# Redesigning a minibinder's interface with a bacterial HTH arsR-type domain-containing protein

Target sequence: MYIKGKLMKEFIKVTKALSDPARVKIIKMLQHKKMCVCELREILQINQPSVSKHLKILENAGLVYSAKDGLWVNYQLTDGSSSPYAASFLGNLRHWLSDDPEIATMIFKLPEIRREDICKI

Starting binder: MEETLEELAERAFRRIAEEFAKEEPNPYKLIILELFRVFFEHMAKRGASKEEILEVEKEFKELIKEIFN

Structures and effects alike come from comparing computer predictions of the interface, not from measurements.

## The face toward the target's first helix and Tyr85

Binder Phe36 touches target Phe11, and binder Phe39 lies against target Leu7, Met8, Phe11 and Tyr85. What do the swaps F36I and F39W do?

Computed binding goes down, so the starting design remains the baseline, the design to beat. Both positions keep their partners, and Trp39 adds target Ile3. The contacts do not explain the loss.

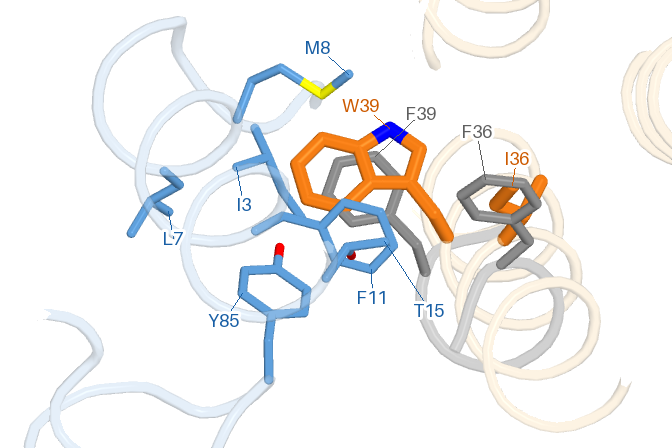
F39W and F36I near target Met8, Phe11 and Tyr85, with old side chains gray, new ones orange and target residues blue. These views use one predicted model apiece and draw its polar contacts as dashes; the text goes by what most predictions agree on, which may be fewer bonds.

His42, on the binder's second helix, rests on target Tyr85 and hydrogen-bonds to it. How does H42F fare?

It is expected to help, and it joins the baseline. Phe42 gives up the hydrogen bond but touches target Ile3, Leu7, Pro84 and Tyr85. This largely nonpolar patch probably suits a hydrophobic ring better than a polar one.

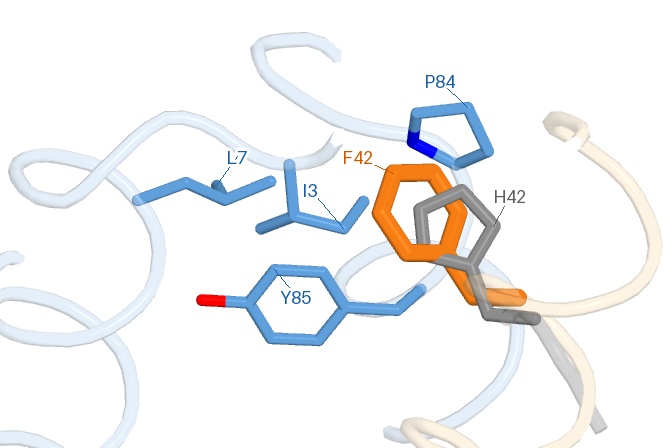
H42F among target Ile3, Leu7, Pro84 and Tyr85.

Binder Lys29 grazes target Ser19, while Glu59, on the binder's third helix, leans on target Met8. What follows from K29T with E59W?

Computed binding falls sharply, and both swaps are discarded. The new residues keep the same partners, but binder Glu34 loses its hydrogen bond to target Asn92, and binder Leu35 leaves target Val14 and Thr15. The bulky tryptophan may shift how the binder sits, though it is not tested alone.

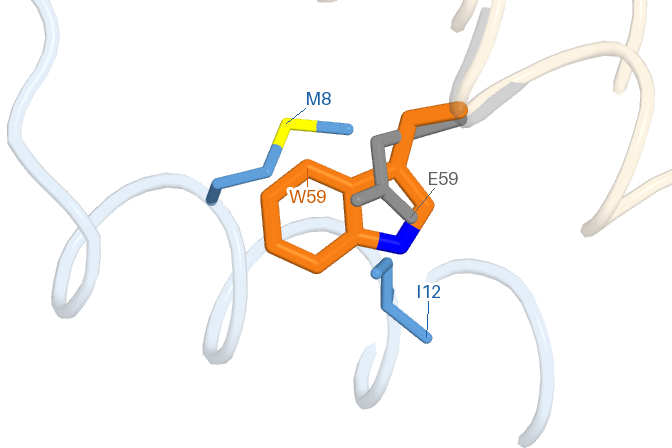
E59W beside target Met8 and Ile12.

Binder Glu23 and Asn26 have no lasting contact with the target, and binder Val38 touches target Tyr85. Do E23R, N26S and V38I make a difference?

Computed binding holds level, and the baseline stands. Arg23 and Ser26 stay clear of the target, while Ile38 only brushes its Tyr85, Ser88 and Asn92. A new salt bridge from binder Glu55 to target Lys4 may offset the loss of binder Glu34's hydrogen bond.

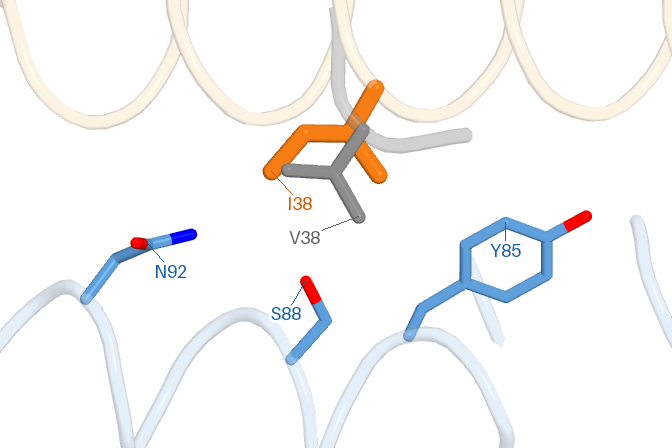
V38I near target Tyr85, Ser88 and Asn92.

## The core of the binder's second helix

Binder Ile32 sits on target Thr15 and Leu18, Phe39 on the patch around target Phe11, and Arg46 on target Met1. What is the effect of I32P, F39M and R46N?

They are expected to hurt badly and are dropped. Pro32 touches target Ser19 instead, Met39 keeps only target Phe11 and Tyr85, and Asn46 hardly reaches the target. Thinner packing is a likely cause, and proline, lacking a backbone NH, may also disturb the helix.

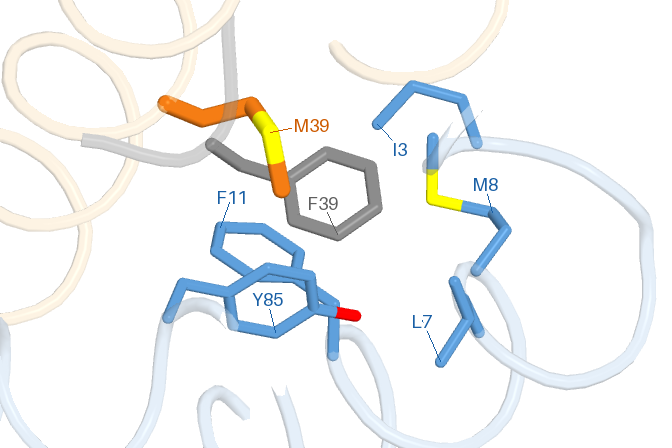
F39M with target Leu7, Met8, Phe11 and Tyr85.

Binder Ile32 again starts on target Thr15 and Leu18. Binder Glu34 hydrogen-bonds to target Asn92 and touches Trp96, and binder Glu66 forms a salt bridge with target Lys16. Where do I32Y, E34S and E66I lead?

Computed binding goes far down, leaving the baseline unchanged. The binder can no longer be placed reliably, so there are no new contacts to read. Crowding by tyrosine and the removal of two polar links are both plausible causes.

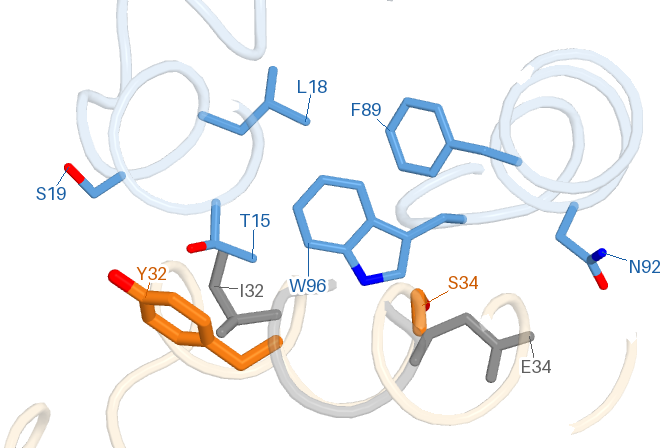
I32Y and E34S with target Thr15, Leu18, Asn92 and Trp96.

Binder Ile31 nestles among target Phe89, Leu93 and Trp96. What happens with I31S?

The swap is expected to hurt, so isoleucine stays. Ser31 still touches target Phe89 and Trp96 but loses Leu93. A small polar side chain probably fills this hydrophobic hollow poorly.

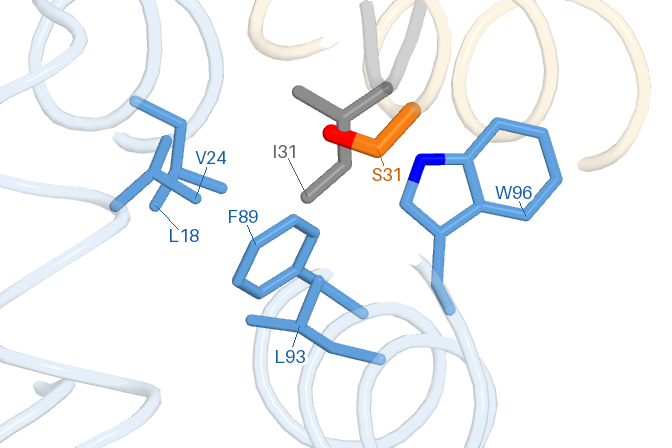
I31S among target Phe89, Leu93 and Trp96.

Binder Pro27 skims target Leu97, Ile31 occupies that same hollow, and Glu59 meets target Met8. How does a round of P27L, I31Y and E59W turn out?

Computed binding drops steeply, and none is kept. No dependable bound arrangement emerges. Tyrosine may be too large for the hollow, but E59W also featured in an earlier large loss, so the blame cannot be assigned.

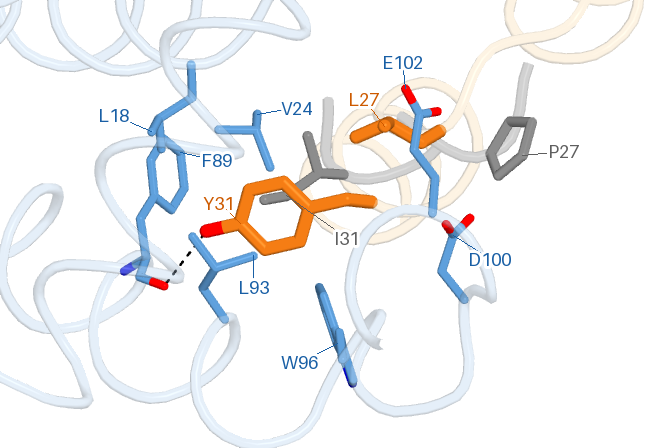
I31Y and P27L with target Val24, Phe89, Trp96 and Asp100.

## The two ends of the second helix

Binder Tyr28 lies against target Pro21, Val24, Lys25, Leu97 and Ile103, and hydrogen-bonds to Asp100 and Glu102. Binder Leu30 grazes target Trp96, beside Ile31 in the hollow. What comes of Y28M, L30F and I31V?

Computed binding is about the same, so the baseline is retained. Met28 moves to target Ser19 and Asp20, Phe30 covers target Trp96 and Leu97, and Val31 meets target Leu18, Val24 and Phe89. The new packing may make up for the tyrosine's lost contacts.

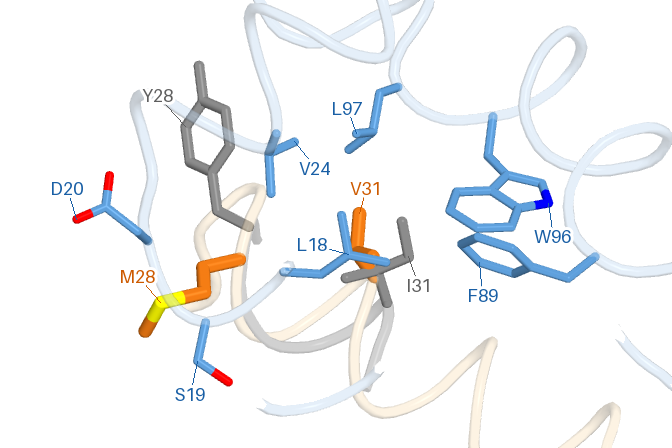
Y28M and I31V near target Leu18, Ser19, Asp20, Val24 and Phe89.

At the helix's far end, binder Arg46 rests on target Met1. What does R46L do?

Computed binding goes down, and the swap is set aside. Leu46 finds no steady partner. In this baseline, arginine's longer reach probably supplies a useful contact with the start of the target chain.

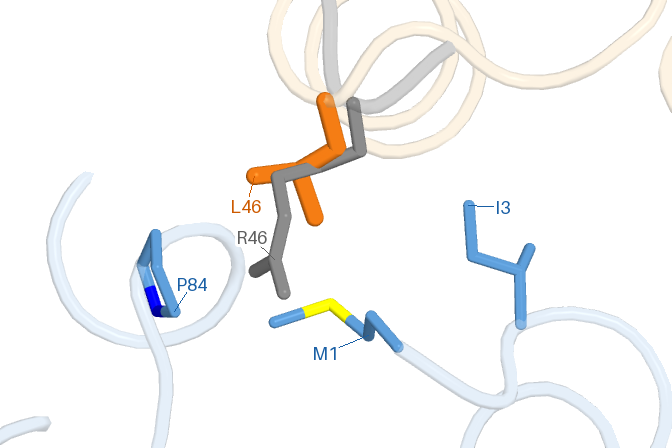
R46L with target Met1, Ile3 and Pro84.

Binder Pro27 and Gly47 lightly touch target Leu97 and Met1, respectively, and binder Met43 sits against target Ile3. How do P27W, M43E and G47Y fare?

They are expected to hurt greatly, and none carries forward. The predicted complex is too uncertain to show why. Two big rings replace compact residues and a charge lands beside a nonpolar partner, any of which could be responsible.

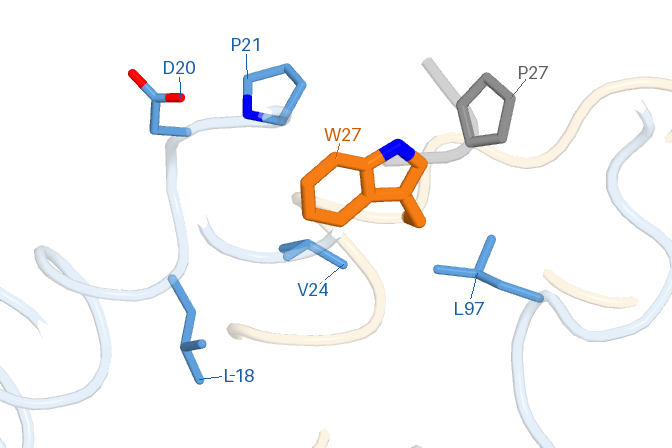
P27W with target Pro21, Val24 and Leu97.

Binder Leu30 makes only glancing contact with target Trp96. What does L30F do by itself?

It leaves computed binding essentially unchanged and is not adopted. Phe30 holds no steady contact here, which suggests that its earlier packing depended on the accompanying swaps.

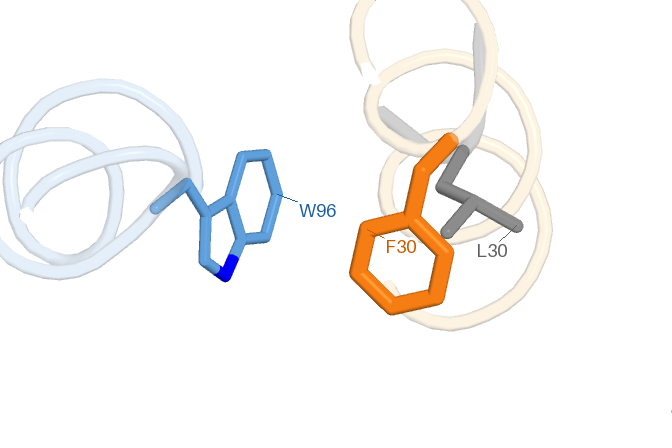
L30F beside target Trp96.

Binder Ile31 and Phe39 occupy the patches around target Phe89 and Phe11. Binder Glu52 touches target Tyr2 and hydrogen-bonds to the backbone of target Ile3. What results from I31M, F39V and E52L?

Computed binding goes down a long way, and the baseline stays. Met31 touches target Val24 and Trp96, Val39 target Phe11 and Phe89, and Leu52 target Met8, while binder Tyr28 loses both hydrogen bonds. The binder seems to settle differently, perhaps partly because valine cannot cover what a ring did.

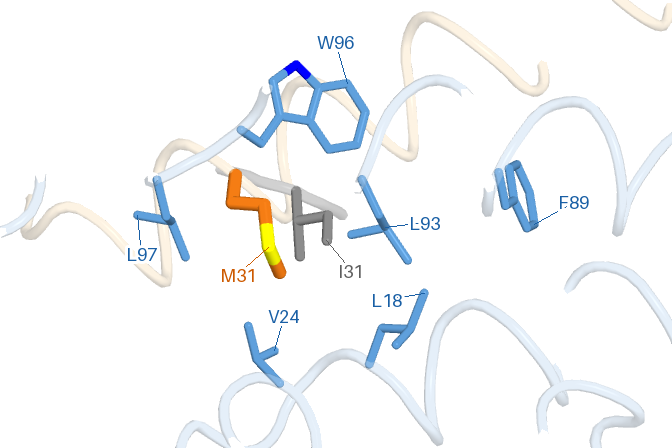
I31M among target Val24, Phe89, Leu93 and Trp96.

Binder Pro27 and Leu30 only just reach target Leu97 and Trp96, respectively. What about P27Y with L30I?

The pair is expected to hurt severely and is left behind. Tyr27 lies on target Pro21, Val24 and Leu97, and Ile30 has no stable partner. Binder Tyr28 loses target Lys25, Leu97 and its hydrogen bond to Asp100, suggesting that the two tyrosines compete for one surface.

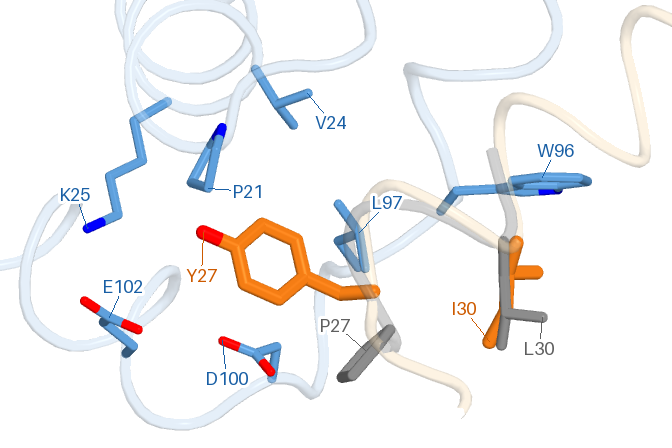
P27Y and L30I near target Pro21, Val24, Trp96 and Leu97.

Binder Tyr28 spans the surface from target Pro21 to Glu102 and Ile103, and binder Ile67 touches target Ser19. How does the design respond to Y28N and I67S?

Computed binding falls heavily, and both swaps are rejected. Without a trustworthy placement, contacts offer no explanation. Two smaller, polar side chains probably remove packing that, unlike in the Y28M round, nothing replaces.

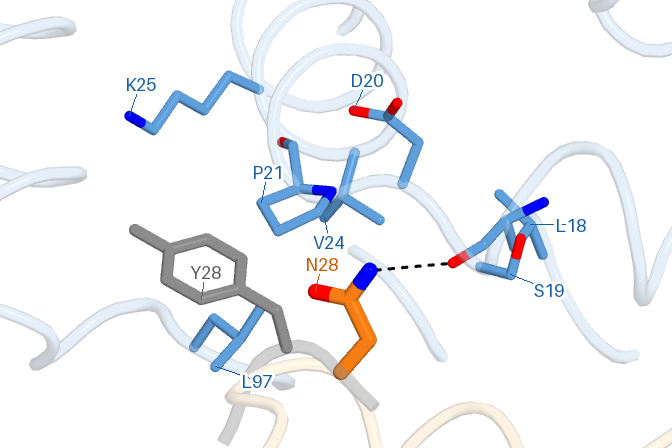
Y28N with target Pro21, Val24, Lys25 and Leu97.

Binder Pro27 brushes target Leu97, and binder Phe39 contacts target Leu7, Met8, Phe11 and Tyr85. What do P27K and F39W bring?

Computed binding goes up, and both enter the baseline. Lys27 lies along target Leu97 and forms salt bridges with Asp100 and Glu102, although binder Tyr28 gives up its hydrogen bond to Asp100. Trp39 keeps the same partners. Charge pairing is the likelier source of the gain, but neither swap is isolated.

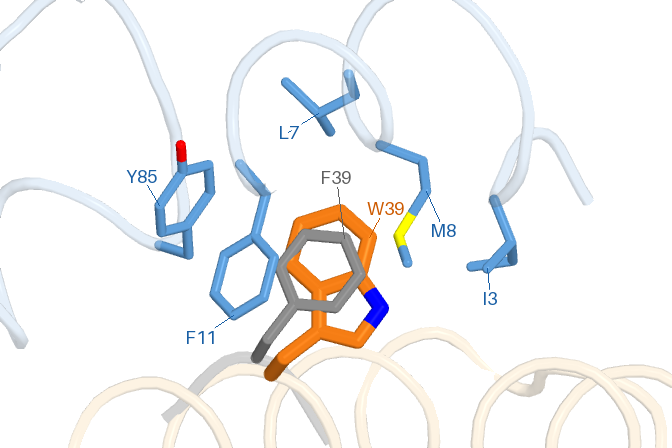
F39W among target Leu7, Met8, Phe11 and Tyr85.

## Along target Tyr85, Ser88 and Asn92

Binder Val38 touches target Tyr85, Phe42 meets target Leu7, Pro84 and Tyr85, and Glu59 rests on target Met8. What is the result of V38M, F42W and E59I?

Together they are expected to help, and they make the new baseline. Met38 reaches target Ser88, Phe89 and Asn92, Trp42 target Tyr2 and Leu7, and Ile59 target Ile3. Binder Val56 also picks up target Met8. Wider nonpolar coverage may explain the gain, with each swap's share unknown.

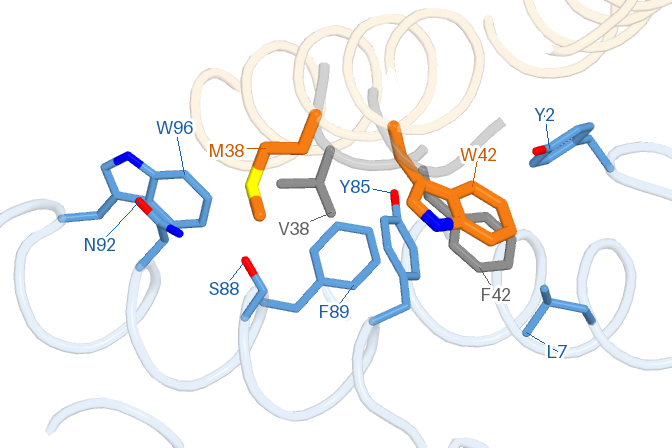
F42W and V38M near target Tyr2, Leu7, Ser88, Phe89 and Asn92.

Binder Lys29 touches target Ser19 and hydrogen-bonds to its backbone, Leu35 sits on target Phe11 and Phe89, and Arg46 now meets target Tyr2. How do K29H, L35E and R46N work out?

Computed binding rises, and all three are carried forward. His29 keeps the backbone bond, while Asn46 has no steady contact. Glu35 still lies against both target rings and adds hydrogen bonds to target Ser88 and Asn92, which binder Met38 no longer touches. Glutamate's carbon stem and polar tip plausibly suit this mixed site, though the other swaps may contribute.

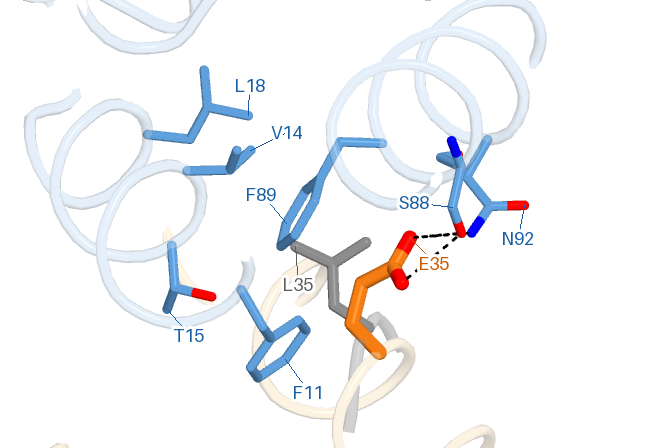
L35E among target Phe11, Ser88, Phe89 and Asn92.

Leu5, on the binder's first helix, has no regular target contact, while binder Glu35 holds the packing and hydrogen bonds just described. What do L5A and E35L do?

They are expected to hurt and are not kept. Ala5 stays off the interface, and Leu35 touches target Phe11 and Phe89 without the hydrogen bonds. This supports a role for Glu35's polar tip, although L5A could also affect the binder's own fold.

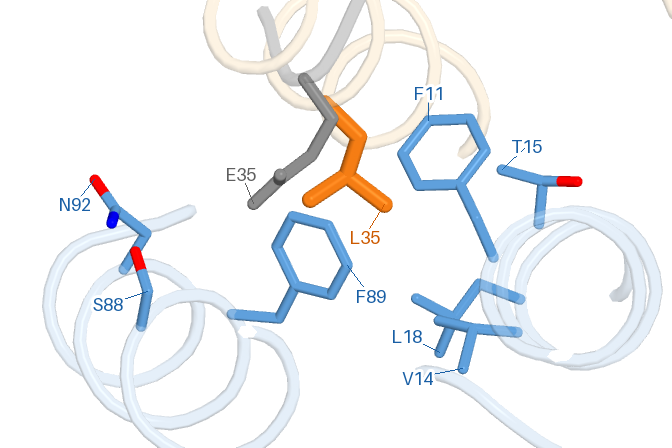
E35L among target Phe11, Ser88, Phe89 and Asn92.

## The whole interface

The best design comes from the K29H, L35E and R46N round and also carries P27K, V38M, F39W, H42W and E59I relative to the start. Its computed binding is far better than the starting design's, and its interface is predicted with confidence.

Final binder: MEETLEELAERAFRRIAEEFAKEEPNKYHLIILEEFRMWFEWMAKNGASKEEILEVEKIFKELIKEIFN

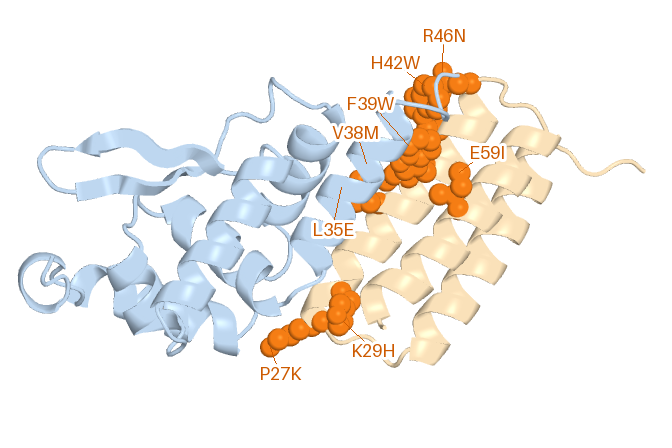
The final complex, with the target pale blue, the binder pale orange and side chains that differ from the start as orange spheres.

The predictions favor a mostly hydrophobic face on the binder's second helix: Ile31 against target Phe89, Leu93 and Trp96, Ile32 on target Thr15, rings at 36 and 39 over target Phe11, and a large hydrophobic ring at 42 near the target's first residues. Binder Val56, Ile59, Phe60 and Leu63 extend that face along target Met8, Phe11 and Ile12.

They favor polar groups where partners are available: binder Lys27 and Tyr28 by the acidic patch of target Asp100 and Glu102, binder Glu35 by target Ser88 and Asn92, and binder Glu66 by target Lys16.

They disfavor serine at binder position 31 and, where it was tried, leucine at 46. With less certainty, because these swaps came in groups, they also disfavor proline or tyrosine at 32, tyrosine at 31, bulky hydrophobic residues at 27, asparagine at 28, losing the ring at 39, and tryptophan at 59.